# A nanobody against a 2Fe-2S ferredoxin

The target was a 2Fe-2S ferredoxin from Alphaproteobacteria.

Target sequence: MAKITFVNRDGSETVVDARDGLSVMEVAIDNDVDIEAACEGSLACATCHMVVDSDWYDKLDPPSDEEEDMLDLAFGLTRTSRLTCQIRVSGAIDGLRVKLPDE

Starting nanobody, numbered sequentially like the target: EVQLVESGGGLVQPGRSLTLSCAASGFVIELGSSTWYRQAPGKQRELVAFIYKERTRYADSVKGRFTISRDNAKNSIYLQMNSLRPEDTALYYCAADVRTLYDPNRAKYYWGQGTQVTVSS

Predicted structure:
């Protein structure tokens, strides 16, 4: 279980108590957070991109080389960007904050 | 205008080969990722083959039989399909992620309309 805060593009927040085993992308989709997620987590696109809060970025498992390559395509890429299909929900991320990138 | 146009599908016998093409216009295919998907009637869409930079990936069901490639001069990707089986029958379509600098305000994952491959005796 982890509490995840999604910061929407208008600055509003969607706060979810998420179950272990889901990806953060899947949690976002299940709660109507506005991401495209076009490749459905297959790491064939960067449309599940979100900006991880700087307090949280280094607490996450580091991205794989494949994720890093795909992030090059992310719109609005930042130093703390991740592909949320690659982040698994666990108690280690309880309190995670991620922001939808600007368009 | 971004477009992806598939061609090369058709009816072929089991064991034969077929090459699919996907021509891109409105963007540079080398700068993004490219993927072949397929969908058979009543089944979920599945990723068949993927290429980005020097990385390729394939569905387990096609490894060793299918090869994705990119021709930057023709702005196209290809799917070489060898040793075709009836279970490869599907609508095949290409897609590309071009979340690059060119259109900051639009969704950037583009789909072709598809080309039908039917493997049947």
């Amino acid at each position: 279980m982890a509490k995840i805060t999604f910061v929407n593009r208008d600055g509003s927040e969607t706060v979810v108590d998420a179950r272990d085993g889901l990806s953060v992308m899947e949690v976002a989709i299940d709660n109507d957070v506005d991401i495209e997620a076009a490749c459905e987590g297959s790491l064939a696109c960067a449309t599940c991109h979100m900006v991880v809060d700087s307090d949280w970025y280094d607490k996450l498992d580091p991205p794989s080389d494949e994720e890093e390559d795909m992030l090059d395509l992310a719109f609005g890429l930042t130093r703390t960007s991740r592909l949320t299909c690659q982040i698994r929900v666990s108690g280690a991320i309880d309190g995670l904050r991620v922001k939808l990138p600007d368009e | 205008e971004v477009q992806l146009v598939e061609s090369g599908g058709g009816l072929v016998q089991p064991g034969r080969s077929l090459t699919l093409s996907c021509a891109a216009s409105g963007f540079v295919i080398e700068l993004g990722s490219s993927t072949w998907y397929r969908q058979a009637p009543g089944k979920q869409r599945e990723l068949v083959a993927f290429i980005y930079k020097e990385r390729t990936r394939y569905a387990d069901s096609v490894k060793g039989r299918f090869t994705i490639s990119r021709d930057n001069a023709k702005n196209s990707i290809y799917l070489q399909m060898n040793s075709l089986r009836p279970e490869d029958t599907a609508l095949y379509y290409c897609a590309a992620d071009v979340r690059t600098l060119y259109d900051p305000n639009r969704a950037k994952y583009y789909w072709g309309q598809g080309t039908q491959v039917t493997v049947s005796s």

All structures and effects on binding were computed predictions, not measurements.

## Step 1: G32R + A107R

The binder's Gly32 (CDR1) grazed target Leu73, and its Ala107 (CDR3) grazed target Glu36. Arginine at both was predicted to impair binding. Arg32 met target Leu73 and Arg107 skimmed that region, but binder Asp97 lost target Cys45 and Ala46. Step 4 bears on whether that loss mattered.

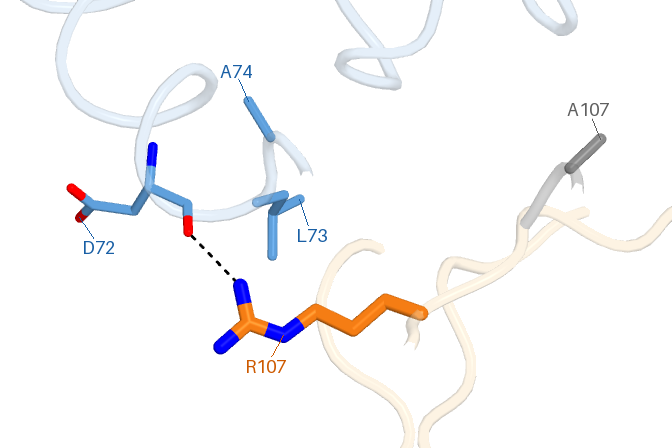
A107R near target Asp72, Leu73 and Ala74 (blue), with the old binder overlaid on the new pose, the old side chain gray and the new orange. These views use one predicted model apiece and draw its polar contacts as dashes; the discussion ignores those that don't recur across predictions.

## Step 2: R57N + D97A

Binder Arg57 (CDR2) hydrogen-bonded to the target backbone at Ser42 and Leu43, as binder Asp97 (CDR3) did at Ala46. Predicted binding suffered with these swaps. Asn57 held no stable contact, Ala97 kept only target Leu73, and the pose shifted, suggesting lost anchorage.

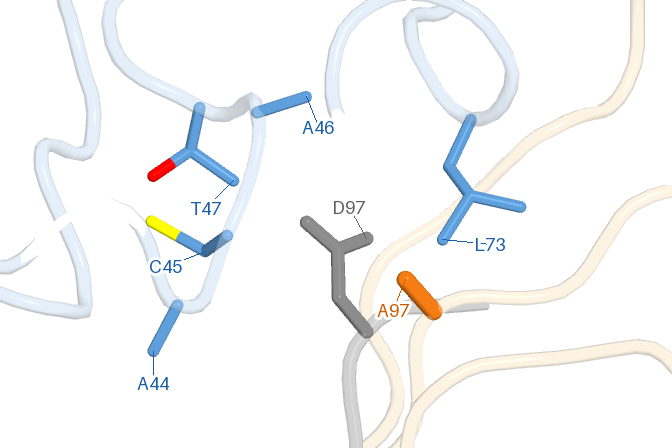
D97A beside target Cys45, Ala46 and Leu73.

## Step 3: Y52G + R99D

Binder Tyr52 (CDR2) lay on the target helix at Asp69, Met70 and Leu73, while binder Arg99 (CDR3) salt-bridged target Glu36. The swaps were predicted to impair binding severely. No reliable pose emerged, plausibly because a packing ring was gone and a carboxylate faced an acidic surface.

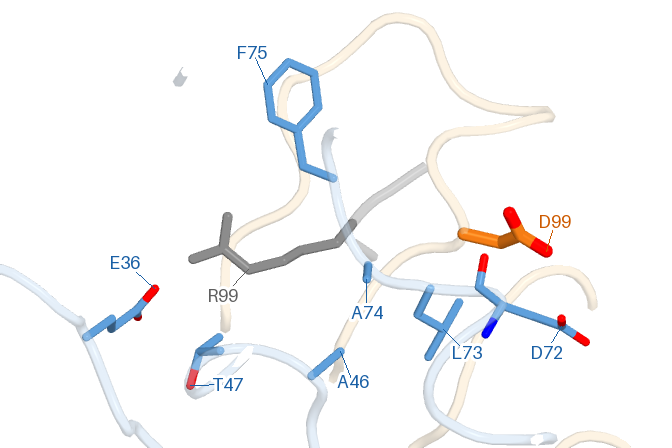
R99D overlaid on the earlier pose, near target Glu36, Thr47 and Asp72.

## Step 4: G32E + Y52F

Binder Gly32 and Tyr52 both bordered target Leu73. Replacing them left predicted binding about the same. Glu32 leaned on that leucine, and Phe52 kept the helix contacts, so the hydroxyl seemed dispensable. Binder Asp97 lost the same contacts as in step 1, so their loss alone hardly explained that result.

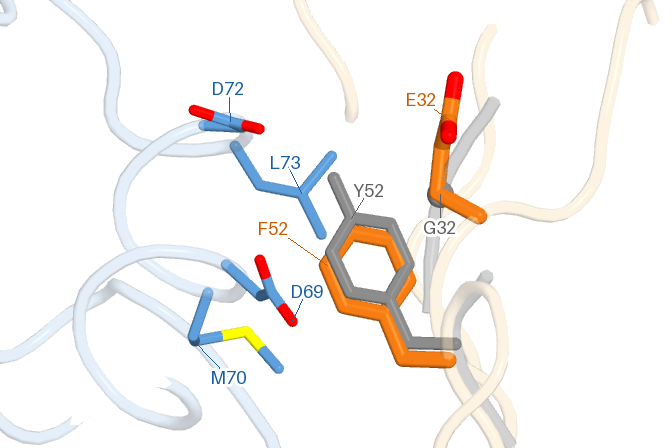
G32E + Y52F against target Asp69, Met70 and Leu73.

## Step 5: K53R + D97F

Binder Lys53 (CDR2) paired with target Asp69 and Asp72, and binder Asp97 sat between target Cys45 and Leu73. This variant was predicted to improve binding greatly and replaced the starting design as the parent sequence.

Arg53 kept the salt bridges and added packing against target Asp72. Phe97 gave up a backbone hydrogen bond but spanned the target's loop (Cys45, Ala46, Thr47) and helix (Met70, Leu73). A ring probably suited this largely nonpolar pocket better than a carboxylate, which is costly to bury, although neither swap was tested alone.

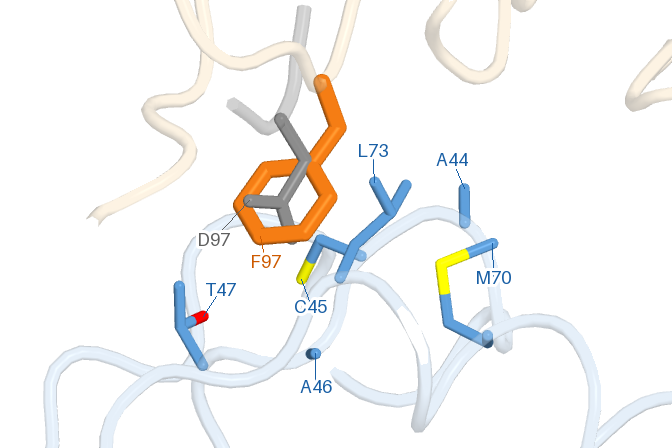
D97F among target Cys45, Ala46, Thr47, Met70 and Leu73.

## Step 6: R53K + F97A

Binder Arg53 engaged target Asp69 and Asp72, and binder Phe97 occupied the pocket. Lysine and alanine in their places were predicted to impair binding. Lys53 retained the salt bridges, whereas Ala97 reached only target Cys45, making the vacated pocket the likelier cause.

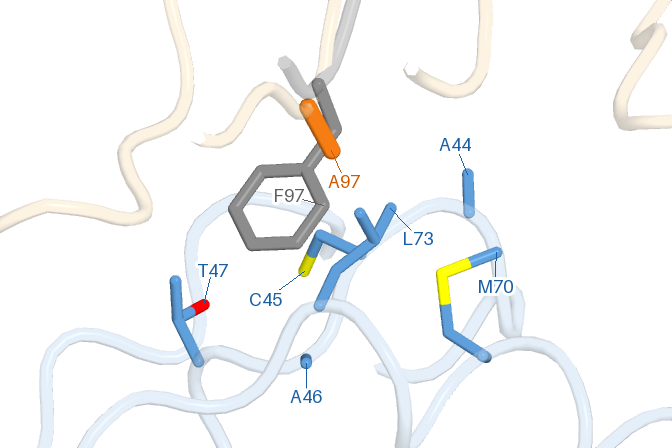
F97A beside target Cys45, Met70 and Leu73.

## Step 7: S33V + Y52L

Binder Ser33 (CDR1) hydrogen-bonded to the backbone of target Ala44, while binder Tyr52 covered the helix. The aliphatic replacements impaired modelled binding. Val33 touched target Ala44 and Met70 without that bond, and Leu52 missed target Leu73. Either loss could have been responsible.

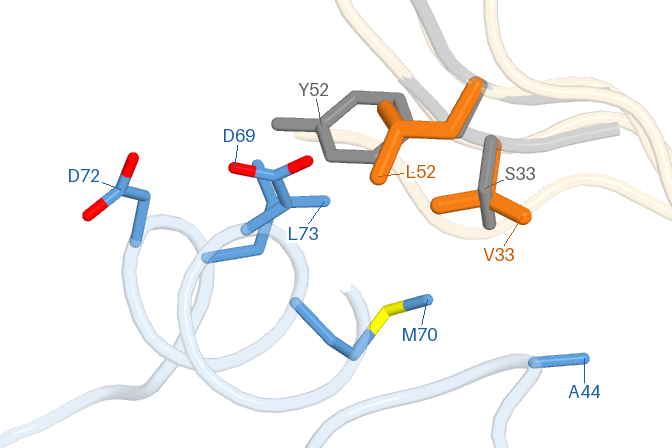
S33V + Y52L near target Ala44, Met70 and Leu73.

## Step 8: R57W + F97Y

Binder Arg57 held the target backbone at Ser42 and Leu43, and binder Phe97 spanned loop and helix. A large impairment of binding was predicted for these swaps. Tyr97 kept the pocket contacts and hydrogen-bonded to target Ala46, but Trp57 found no lasting partner. Losing the arginine was probably costly, though burying a hydroxyl may also have hurt.

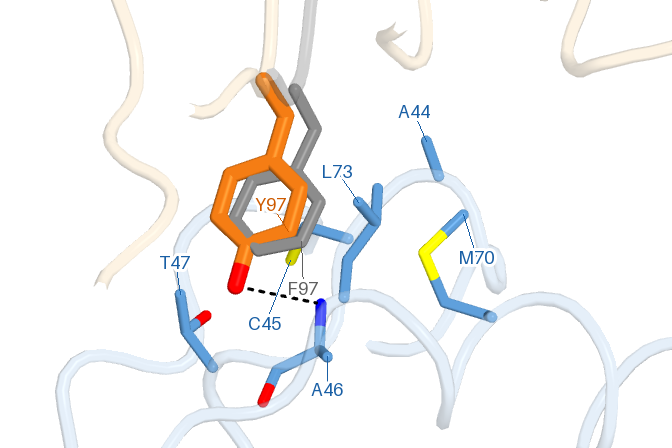
F97Y among target Cys45, Ala46, Met70 and Leu73.

## Step 9: E54R + R55H

In the binder's CDR2, Glu54 had no stable contact, while Arg55 salt-bridged target Asp65, Glu66 and Asp69. The pair of swaps was predicted to improve binding and entered the parent sequence.

Arg54 now paired with target Asp65 and Asp69, while His55 lay along the helix and hydrogen-bonded to the latter. Binder Arg57 also gained a salt bridge to target Glu66. Removing a negative charge beside this acidic helix plausibly helped.

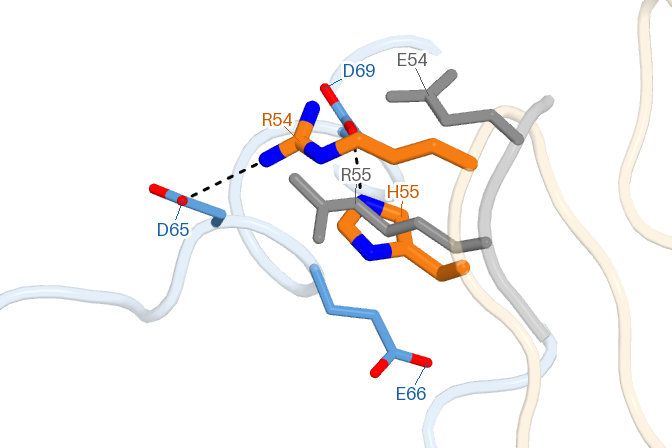
E54R + R55H facing target Asp65, Glu66 and Asp69.

## Step 10: F97I + Y109S

In the binder's CDR3, Phe97 filled the pocket and Tyr109 rested on target Ala38, Cys39 and Cys45. Removing both rings was predicted to impair binding sharply. The pose became uncertain, so lost packing could only be suspected.

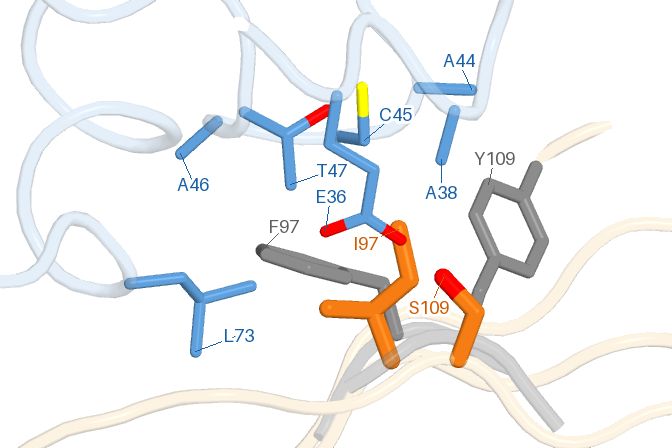
F97I + Y109S near target Ala38, Cys45 and Leu73.

## Step 11: H55R + Y109L

Binder His55 hydrogen-bonded to target Asp69, and binder Tyr109 covered the loop. Predicted binding hardly moved when both were swapped. Arg55 salt-bridged the same aspartate and Leu109 kept target Ala38 and Cys39, suggesting that each was an adequate substitute.

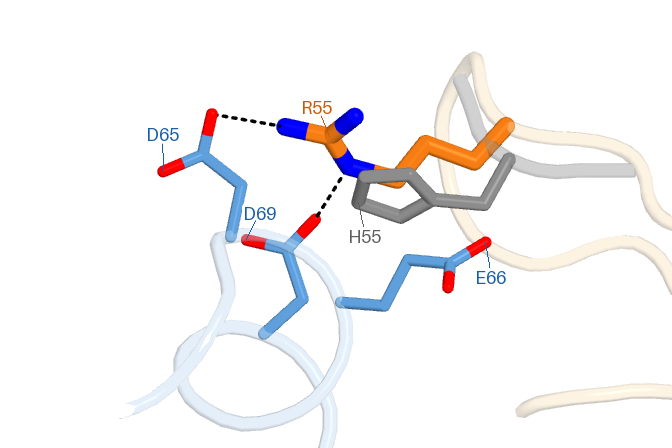
H55R facing target Asp65, Glu66 and Asp69.

## Step 12: F97W + A107E

Binder Phe97 pressed against target Leu73, which binder Ala107 only brushed. Together the swaps were predicted to impair binding heavily. Without a dependable pose, contacts offered no explanation. Tryptophan may have been too bulky, or glutamate repelled by the acidic target.

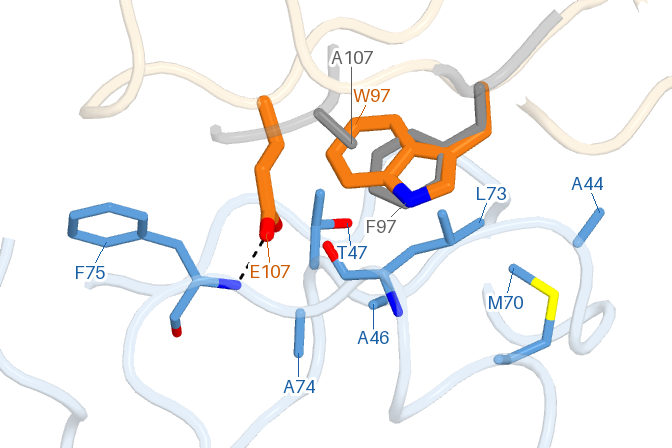
F97W + A107E near target Ala46, Met70, Leu73 and Phe75.

## Step 13: G32D + Y109F

Binder Gly32 skimmed target Leu73, and binder Tyr109 lay over the loop cysteines. The swaps made little difference to computed binding. Asp32 settled against that leucine, while Phe109 kept the loop contacts and added target Ala44, implying little need for the hydroxyl.

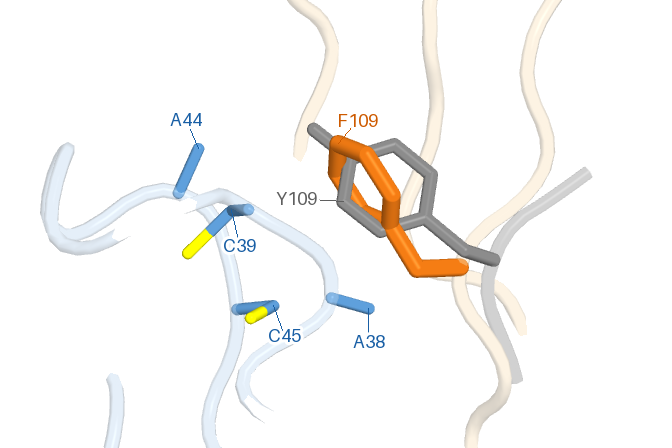
Y109F beside target Ala38, Cys39, Ala44 and Cys45.

## Step 14: R53S + R57L

Binder Arg53 paired with target Asp69 and Asp72, and binder Arg57 linked target Glu66 to the loop backbone. Replacing both was predicted to impair binding greatly. Ser53 merely grazed target Asp69, and Leu57 kept only packing against target Glu66. The lost salt bridges and hydrogen bonds were the likely reason.

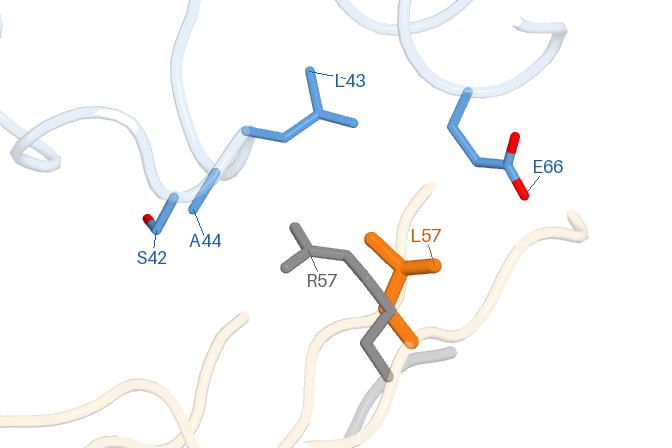
R57L near target Ser42, Leu43 and Glu66.

## Step 15: F50W + R106L

Binder Phe50 (CDR2) touched target Ala44 and Met70, and binder Arg106 (CDR3) touched target Phe75. The prediction for this variant was impaired binding. Leu106 kept its partner, and Trp50 added target Glu66 and a hydrogen bond to target Leu43. However, binder Tyr52 lost a backbone hydrogen bond and binder Arg57 some packing, so the larger ring may have disturbed its neighbours.

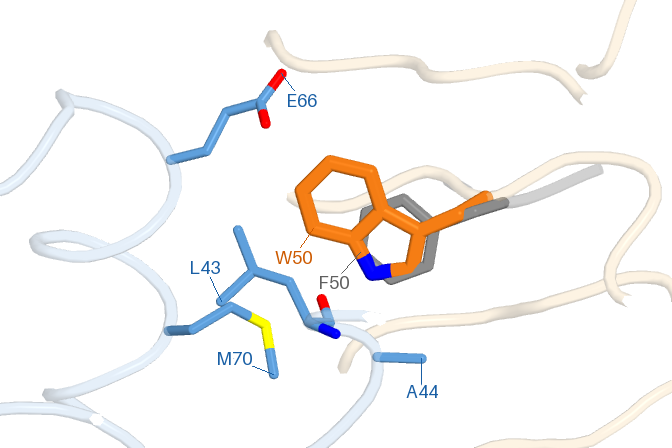
F50W among target Leu43, Ala44, Glu66 and Met70.

## Step 16: E30D + F97A

Binder Glu30 (CDR1) had no persistent contact, whereas binder Phe97 bridged loop and helix. These swaps were predicted to impair binding markedly. Asp30 remained unengaged and Ala97 touched only target Cys45, again implicating the emptied pocket.

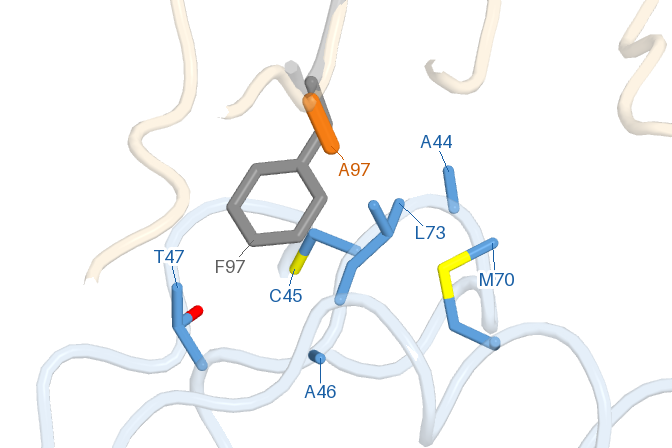
F97A near target Cys45, Thr47, Met70 and Leu73.

## Step 17: V98A + Y109E

Binder Val98 (CDR3) lacked a stable contact, while binder Tyr109 covered target Ala38, Cys39 and Cys45. Binding was predicted to improve, and both swaps were kept. Ala98 also stayed clear, and Glu109 only brushed target Ala38 and Cys39, so the contacts did not explain the gain.

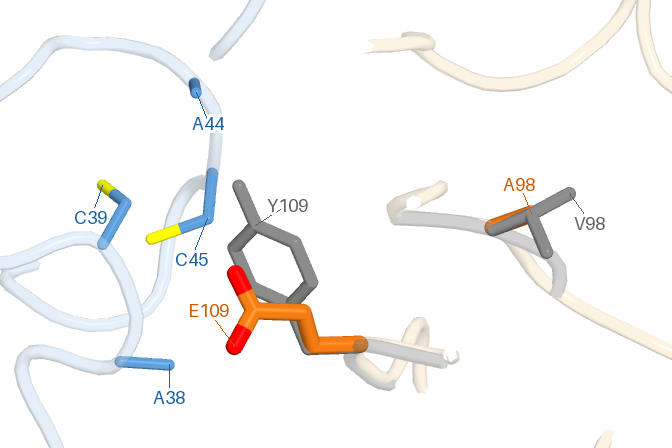
V98A + Y109E with target Ala38, Cys39 and Cys45.

## The final design

The best design carried K53R + E54R + R55H + D97F + V98A + Y109E and was predicted to bind far better than the start, with a confidently modelled interface.

Final sequence: EVQLVESGGGLVQPGRSLTLSCAASGFVIELGSSTWYRQAPGKQRELVAFIYRRHTRYADSVKGRFTISRDNAKNSIYLQMNSLRPEDTALYYCAAFARTLYDPNRAKEYWGQGTQVTVSS

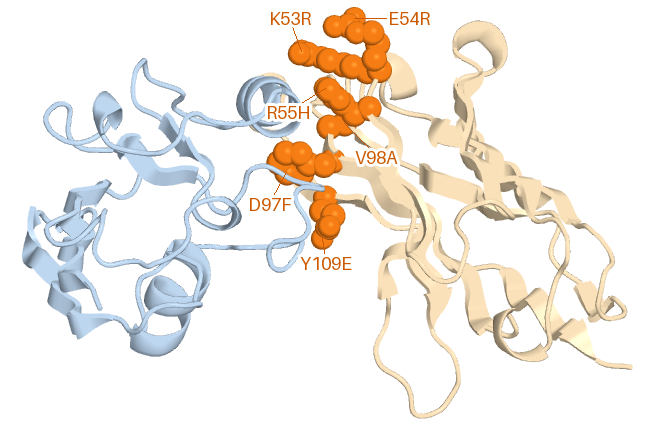
The final complex, with the target pale blue, the binder pale orange and side chains that differ from the start as orange spheres.

## What this target wants from a binder

The predictions favored phenylalanine at binder position 97, between the target's Cys45 loop and Leu73. Variants replacing it with alanine, isoleucine, tyrosine or tryptophan all fared worse, though each carried a second swap.

Opposite the acidic helix, they favored a basic CDR2: Arg53 for target Asp69 and Asp72, histidine or arginine at 55, and Arg57 for target Glu66 and the backbone of Ser42 and Leu43. Binder Arg54 arrived with a gain but was not among the final contacts. The binder's aromatic Phe50 and Tyr52 (or Phe52) and small, polar Ser33 completed the core, with Arg99 and Arg106 reaching target Leu73 and Phe75. Binder position 109 needed no ring.

The changes to avoid, by these predictions, were emptying the pocket, removing Arg57, shrinking residue 52 and, less certainly, enlarging residue 50 or placing acids at 99 or 107.